Interviewer: The target is a DUF3828 domain-containing protein from Sulfurimonas.

Target sequence: MTKYFIFYIFFSLTIFASEVDNKPFRELVVSYNHGVLLAAKKKKFDHLQEYLTQEIYFKTWIWLESYQDNYLFMDALLLGIKFGEFNQDGITATLDTHEKWKYRYIDIFRKKVSSEPVKTDYDMRYFFIQLEDGTWKINHIKIIKEVNTPIEDK

Starting minibinder: MPDELEKLLKELVKLFKNPSKNNHEKIKKVFRKKLKIVKKLKNRKIMKKYVKELFKVLRSAYKNHPGKSFPHYLFFFRLFRKTFFQ

Here is the predicted structure of the unmutated complex.
Amino acid sequence: MTKYFIFYIFFSLTIFASEVDNKPFRELVVSYNHGVLLAAKKKKFDHLQEYLTQEIYFKTWIWLESYQDNYLFMDALLLGIKFGEFNQDGITATLDTHEKWKYRYIDIFRKKVSSEPVKTDYDMRYFFIQLEDGTWKINHIKIIKEVNTPIEDK
Amino acid sequence: MPDELEKLLKELVKLFKNPSKNNHEKIKKVFRKKLKIVKKLKNRKIMKKYVKELFKVLRSAYKNHPGKSFPHYLFFFRLFRKTFFQ
């Protein structure tokens, strides 16, 4: 029992250390996605600068603002996220995810739901860069695969 | 570069006057082509201006054809994200 207990402790510490090694990147992805949902809802984007380099921040701002400028509210829900391959090479890194989302759009002008809800499955690759002060930010986001499935309510 | 962006916008306006399955594929191609140019612009104000103009055309199409154009309209917002961030 003691020999197996020590083995489980070391095994658990090894797994935890591996998870901690890419934990900041997983947290950036989660924080970014929550930040997108908040920005879509609140029309405020400043908080996204914490997670994004300036170029991708500005592109994210334009993207989300385009819905609002067209009187559409993106009613989105992150159903789940699974983390995949992580690679780090000096001041750059990548993290792959599989993400499940539910989307519908509300016509603010007509105050009604303007689309059937869809479930969207993404295969994503997030690209990170380390800044001069040592902080990591998302520098690029690639949608590798996107599958949209209508959700029918009965 | 501004000349090509203006030509692509005018082509989109023309195509949206007759929304159809055949024109849907042409609209998708022109929309993507315009965004590939816009996303590479270095001036953020000019980039935002062209994106706003593009979505103004989409909003006009939605307003004129709410029941017919709506799946295509929202499809273009998804295509925008996919193209603009790649």

Designer: Nothing here is made or measured; structures and binding effects alike are predictions.

Interviewer: What do the binder mutations Tyr73Met and Lys82Ile do?

Designer: In helix 4, Tyr73 hydrogen-bonds to target Asn70 and touches Leu72, while Lys82 grazes target Ile143 and Glu146. Computed binding holds steady, and neither is kept. Met73 touches Asn70 without the hydrogen bond, suggesting that bond is dispensable.

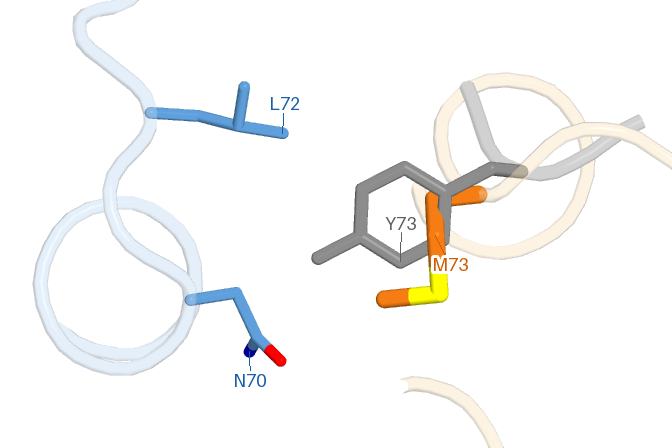
Tyr73Met, with the old side chain gray, the new one orange, and target Asn70 and Leu72 blue. In every panel, a dashed line is a polar contact in that particular model; the discussion ignores those that don't recur across predictions.

Interviewer: And Phe77Tyr with Phe80His?

Designer: Along helix 4, Phe77 contacts target Ser66, Tyr67, Asn70 and Leu72, and Phe80 meets target Trp63. The modelled interaction gets far weaker, leaving no reliable pose. Polar groups may be costly to bury here.

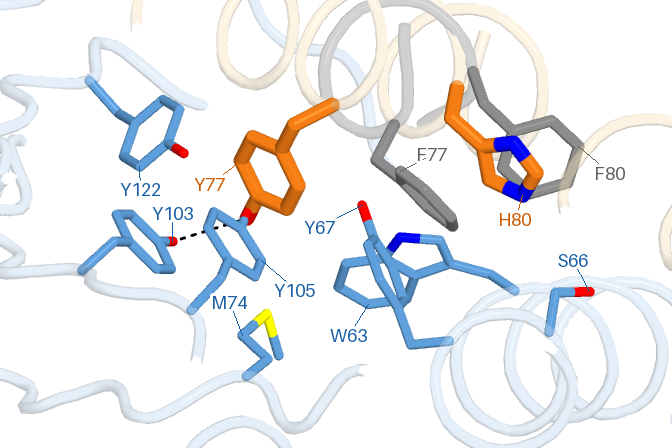
Phe77Tyr and Phe80His, with target Trp63, Ser66 and Tyr67.

Interviewer: What about Arg78His and Arg81Leu?

Designer: On that helix, Arg78 only skims the target, while Arg81 lies against target Trp63 and Ile143 and hydrogen-bonds to Tyr122. Computed binding goes down sharply. The new contacts are uncertain, but leucine cannot supply that bond.

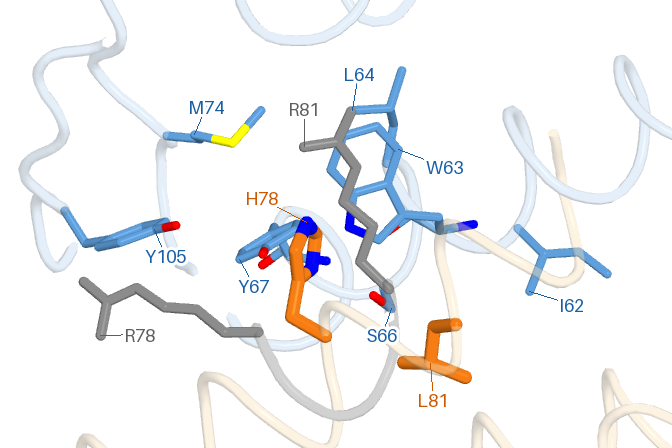
Arg78His and Arg81Leu overlaid on the earlier pose, with target Trp63 and Tyr67.

Interviewer: Arg44Tyr with Phe80Trp?

Designer: Arg44, in helix 3, rests on target Phe58, and Phe80 on target Trp63. The modelled interaction becomes much weaker, with no dependable placement. Tryptophan may be too bulky here.

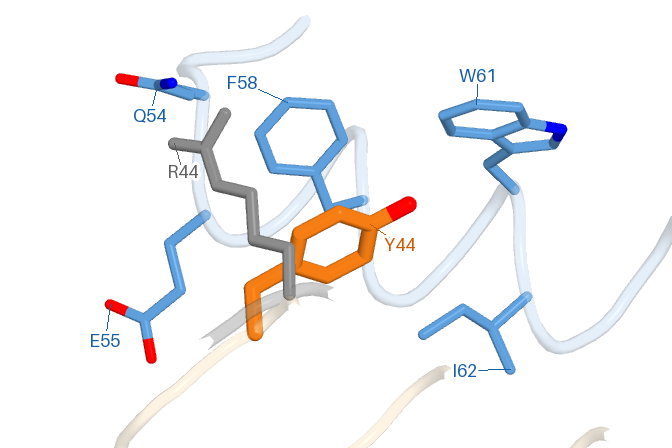
Arg44Tyr, with target Gln54 and Phe58.

Interviewer: How about Arg44Pro and Arg81Lys?

Designer: These arginines contact target Phe58 and the Trp63 patch, respectively. Computed binding is essentially unchanged, so the working design stays. Pro44 still touches Phe58, and Lys81 keeps the packing and the bond to target Tyr122, so another long, positive donor apparently serves.

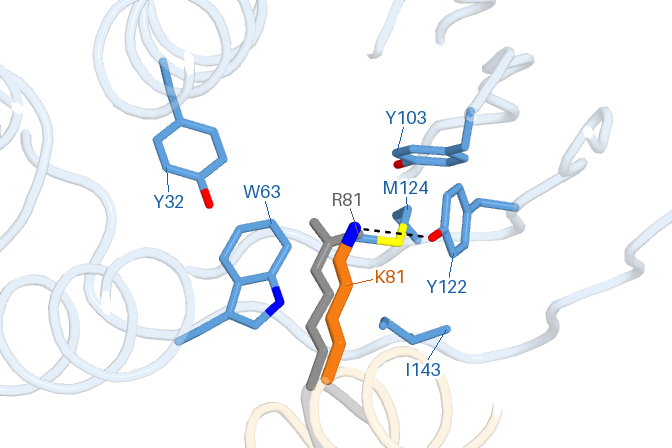
Arg81Lys, with target Trp63, Tyr122 and Ile143.

Interviewer: What happens with Tyr73Asp and Phe80Asn?

Designer: They replace the rings touching target Asn70, Leu72 and Trp63. Computed binding goes far down. No trustworthy pose emerges, but small polar side chains probably cover this surface poorly.

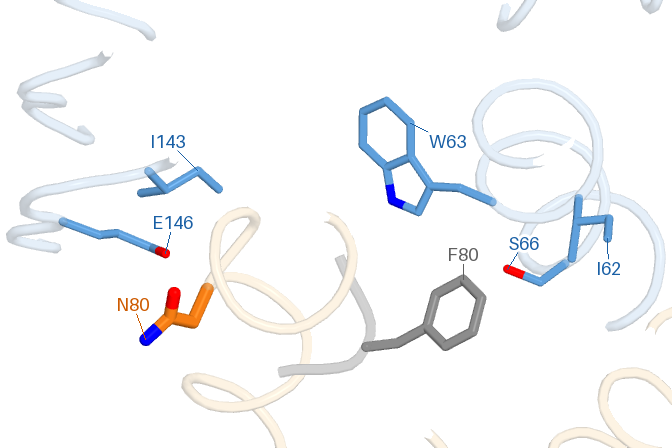
Phe80Asn overlaid on the earlier pose, with target Ile62 and Trp63.

Interviewer: And Arg59Lys with Phe80Tyr?

Designer: Arg59, in helix 3, hydrogen-bonds to the target's Asn70 backbone and touches its Tyr71, near its like-charged Arg110. Binder Phe80 meets Trp63. The modelled interaction is far weaker and the pose unresolved. Even an added hydroxyl may be unwelcome at 80, though lysine could contribute.

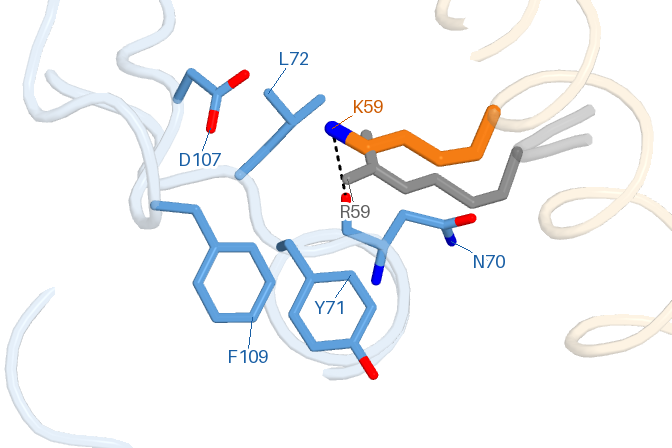
Arg59Lys, with target Asn70 and Tyr71.

Interviewer: Phe80Glu and Phe84Asp?

Designer: These helix 4 rings cover target Trp63, Lys59 and Ile62. Computed binding drops steeply, without a credible pose. Burying two carboxylates against mostly nonpolar surface is the likely cost.

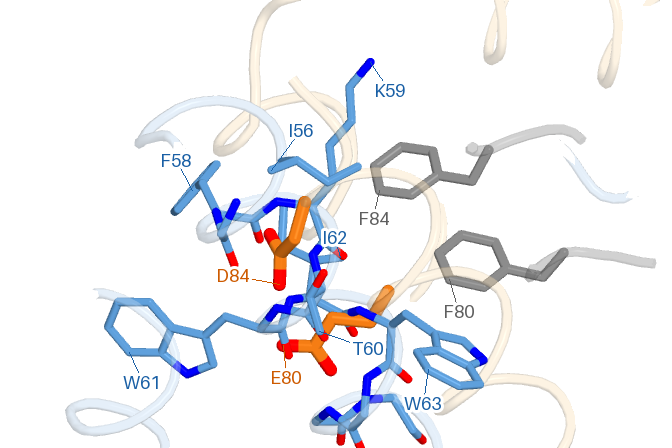
Phe80Glu and Phe84Asp overlaid on the earlier pose, with target Lys59, Ile62 and Trp63.

Interviewer: What does the round with Lys48Phe and Phe84Ala show?

Designer: Lys48, in helix 3, forms a salt bridge with target Glu65, and Phe84 leans on target Lys59 and Ile62. The modelled interaction weakens greatly. The geometry is uncertain, though alanine plausibly leaves a gap.

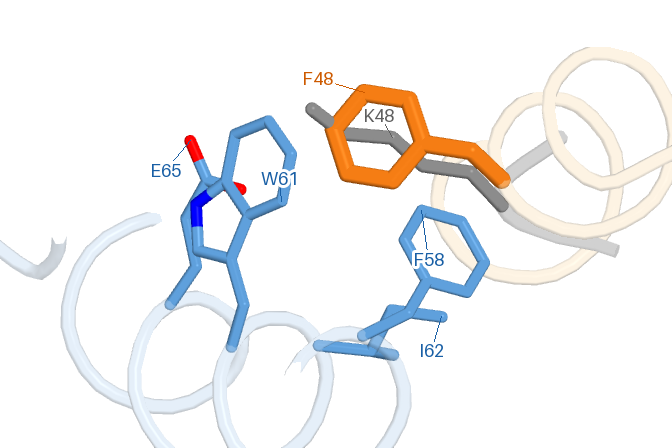
Lys48Phe, with target Trp61 and Glu65.

Interviewer: And Arg59Lys with Phe84Arg?

Designer: Arg59 contacts target Asn70 and Tyr71, and Phe84 target Lys59 and Ile62. Computed binding again goes far down, with no settled pose. A positive charge beside the target's lysine may be repelled, but neither mutation is isolated.

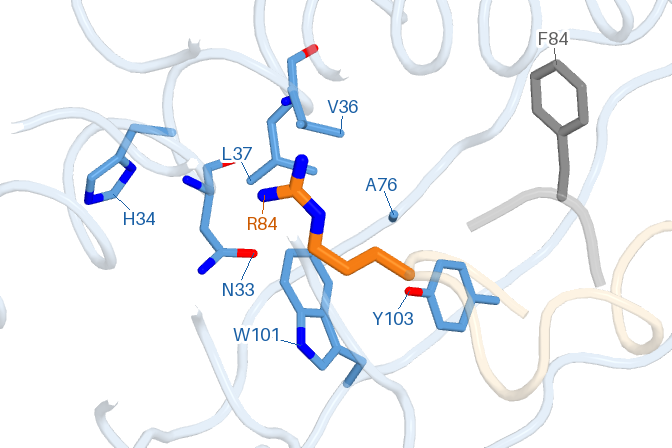
Phe84Arg overlaid on the earlier pose, with target Leu37, Trp101 and Tyr103.

Interviewer: What about Lys56Tyr and Leu74Val?

Designer: Lys56, in helix 3, has no lasting target contact, while Leu74, in helix 4, touches target Tyr105 and Ser115. The modelled interaction gets stronger, and both enter the working design. Val74 keeps those contacts, and binder Arg78 now meets target Tyr103 and hydrogen-bonds to Tyr105. The smaller valine may let the helix settle closer, though Tyr56 could also matter.

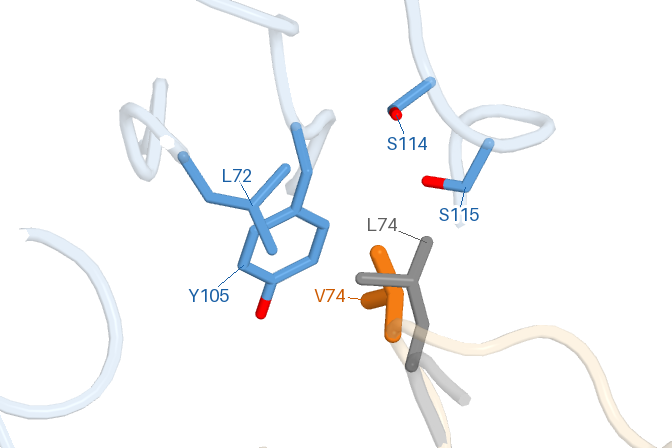
Leu74Val, with target Tyr105 and Ser115.

Interviewer: Lys48Glu with Lys68Phe?

Designer: Lys48 pairs with target Glu65, and Lys68, in a binder loop, has no consistent partner. Computed binding goes up greatly, and both are kept. Glu48 lies against target Trp61. Binder Lys39 gains a backbone hydrogen bond to target Lys59, which binder Met47 now touches. Binder Phe55 reaches target Asn70, while Tyr73 loses its bond there. The binder may be reseating, but these contacts don't clearly explain so large a gain.

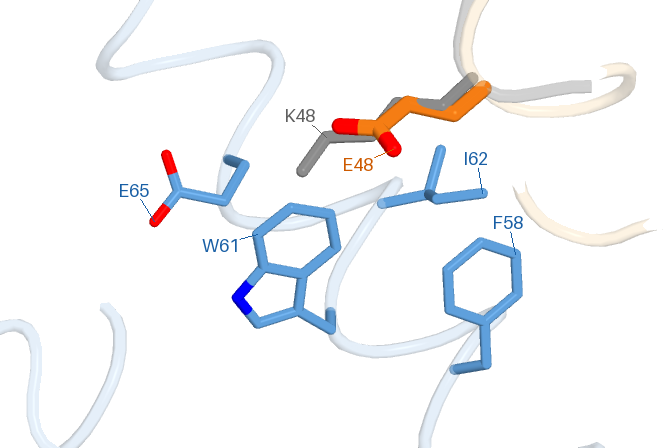
Lys48Glu, with target Trp61 and Glu65.

Interviewer: How do Arg59Leu and Tyr62Phe fare?

Designer: In the working design, these helix 3 residues hydrogen-bond to target Asn70 and Asp107, respectively. The modelled interaction gets much weaker. Leu59 hardly reaches Asn70, and Phe62 touches Asp107 without bonding, so this polar patch probably needs donors.

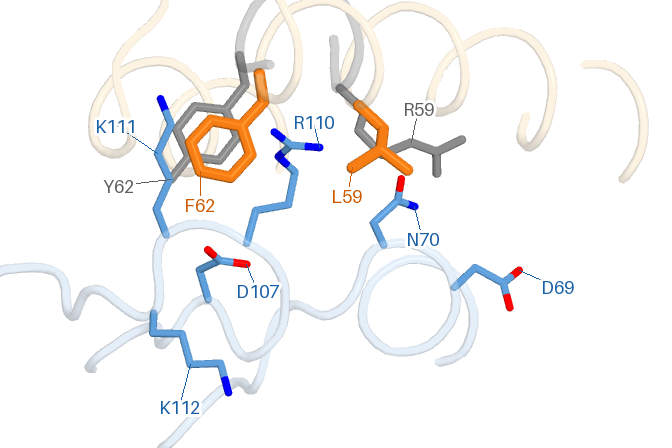
Arg59Leu and Tyr62Phe, with target Asn70 and Asp107.

Interviewer: And Arg44Ser with Phe70Leu?

Designer: Arg44 touches target Phe58. Phe70, in helix 4, spans target Leu72, Tyr105, Ile106, Asp107, Ser114 and Ser115. Computed binding stays level, and neither is adopted. Ser44 retains Phe58, while Leu70 retains only Asp107 and the serines. New contacts from binder Tyr73 and Val74 to target Leu72 may compensate.

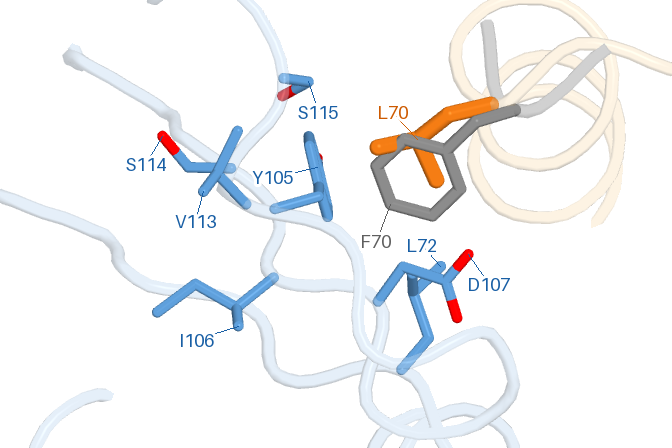
Phe70Leu, with target Tyr105, Asp107 and Ser115.

Interviewer: What about Lys52Glu and Phe85Val?

Designer: Lys52, in helix 3, brushes target Asp69. Phe85, in the binder's tail, nestles among target Ile56, Lys59, Trp63 and Ile143, sharing a backbone hydrogen bond with Ile143. Computed binding goes down heavily, leaving no reliable pose. Valine may underfill that pocket, and glutamate may repel Asp69.

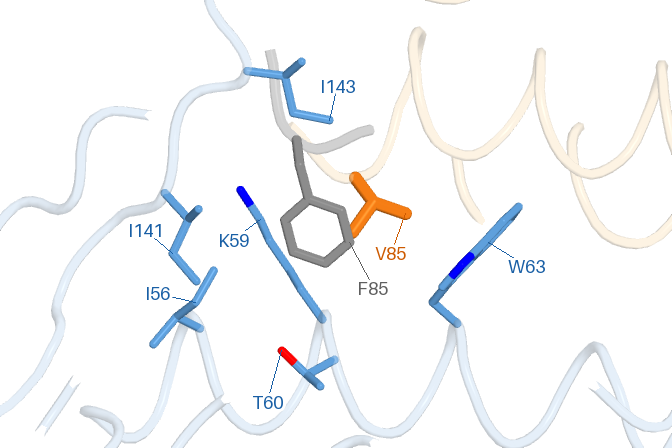
Phe85Val, with target Ile56, Trp63 and Ile143.

Interviewer: Phe55Gly and Arg78Gly?

Designer: Phe55, in helix 3, covers target Ser66 and Asn70. Arg78 now lies on target Tyr103 and Tyr105, hydrogen-bonds to Tyr105, Thr120 and Asn148, and forms a salt bridge with Glu146. A far weaker modelled interaction results. The glycines merely graze target Asn70 and Tyr67, so lost contacts and perhaps looser helices are the likely causes.

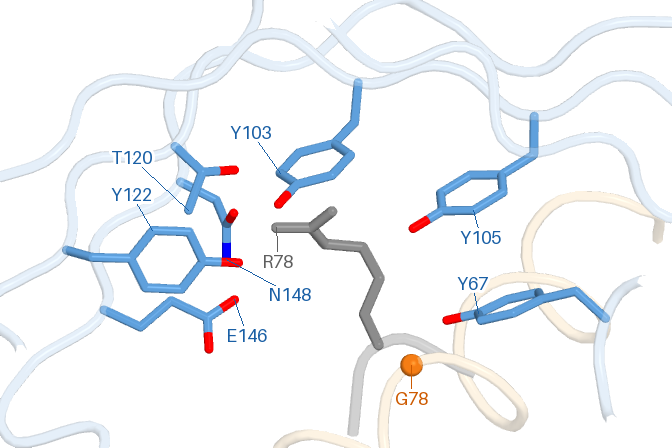
Arg78Gly, with target Tyr103, Tyr105 and Glu146.

Interviewer: And Phe77Ala with Gln86Ser?

Designer: Phe77 contacts target Tyr67, Asn70 and Leu72, while the binder's terminal Gln86 skims target Lys142 and Ile143. Computed binding goes up, and both are kept. Ala77 touches Tyr67 and makes a backbone hydrogen bond to it, while Ser86 remains peripheral. Binder Arg59 trades its bond to Asn70 for a salt bridge with target Asp107. Removing the ring may allow a closer fit, though serine's share is unknown.

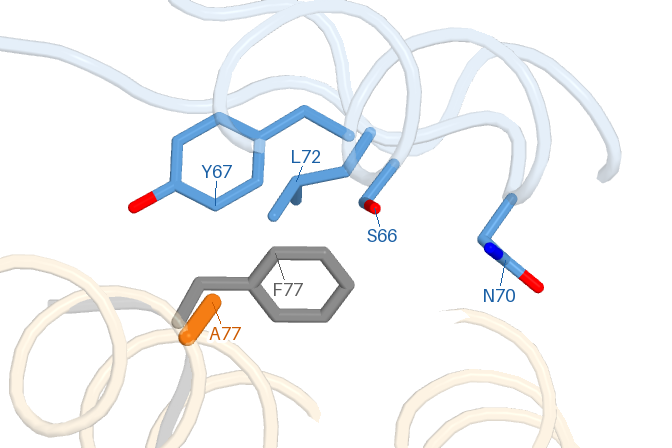
Phe77Ala, with target Tyr67, Asn70 and Leu72.

Interviewer: Which design comes out best?

Designer: The one carrying Lys48Glu, Lys56Tyr, Lys68Phe, Leu74Val, Phe77Ala and Gln86Ser, whose modelled interaction is far stronger than at the start, with a confidently predicted interface.

Final sequence: MPDELEKLLKELVKLFKNPSKNNHEKIKKVFRKKLKIVKKLKNRKIMEKYVKELFYVLRSAYKNHPGFSFPHYVFFARLFRKTFFS

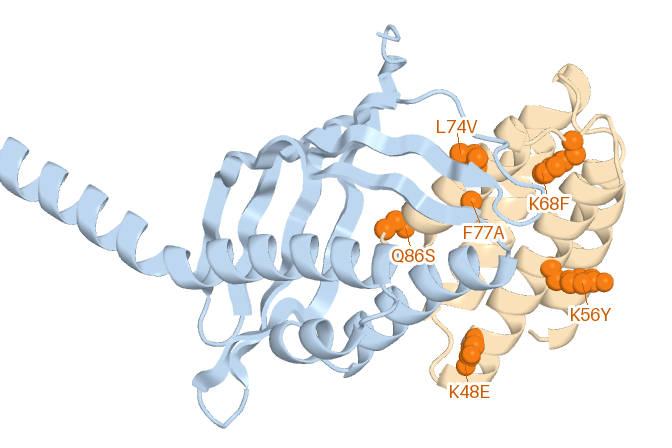
The final complex, with the target pale blue, the binder pale orange and mutated side chains as orange spheres.

Interviewer: What does this target want from a binder?

Designer: The predictions favor phenylalanines at binder positions 80, 84 and 85, covering the nonpolar surface around target Ile62 and Trp63. They favor arginine at 78 for the target's tyrosines and Glu146, arginine or lysine at 81 for its Tyr122, and the donors Arg59 and Tyr62 facing its Asp107. The best binder also keeps Phe55, has smaller side chains at 74 and 77, and does without the salt bridge at 48. Position 44 accepts proline or serine.

The predictions discourage polar or charged replacements at 80 and 84, tryptophan at 80, shrinking 84 or 85, and glycine at 55 and 78. Since every round pairs two mutations, each single-position preference remains an inference.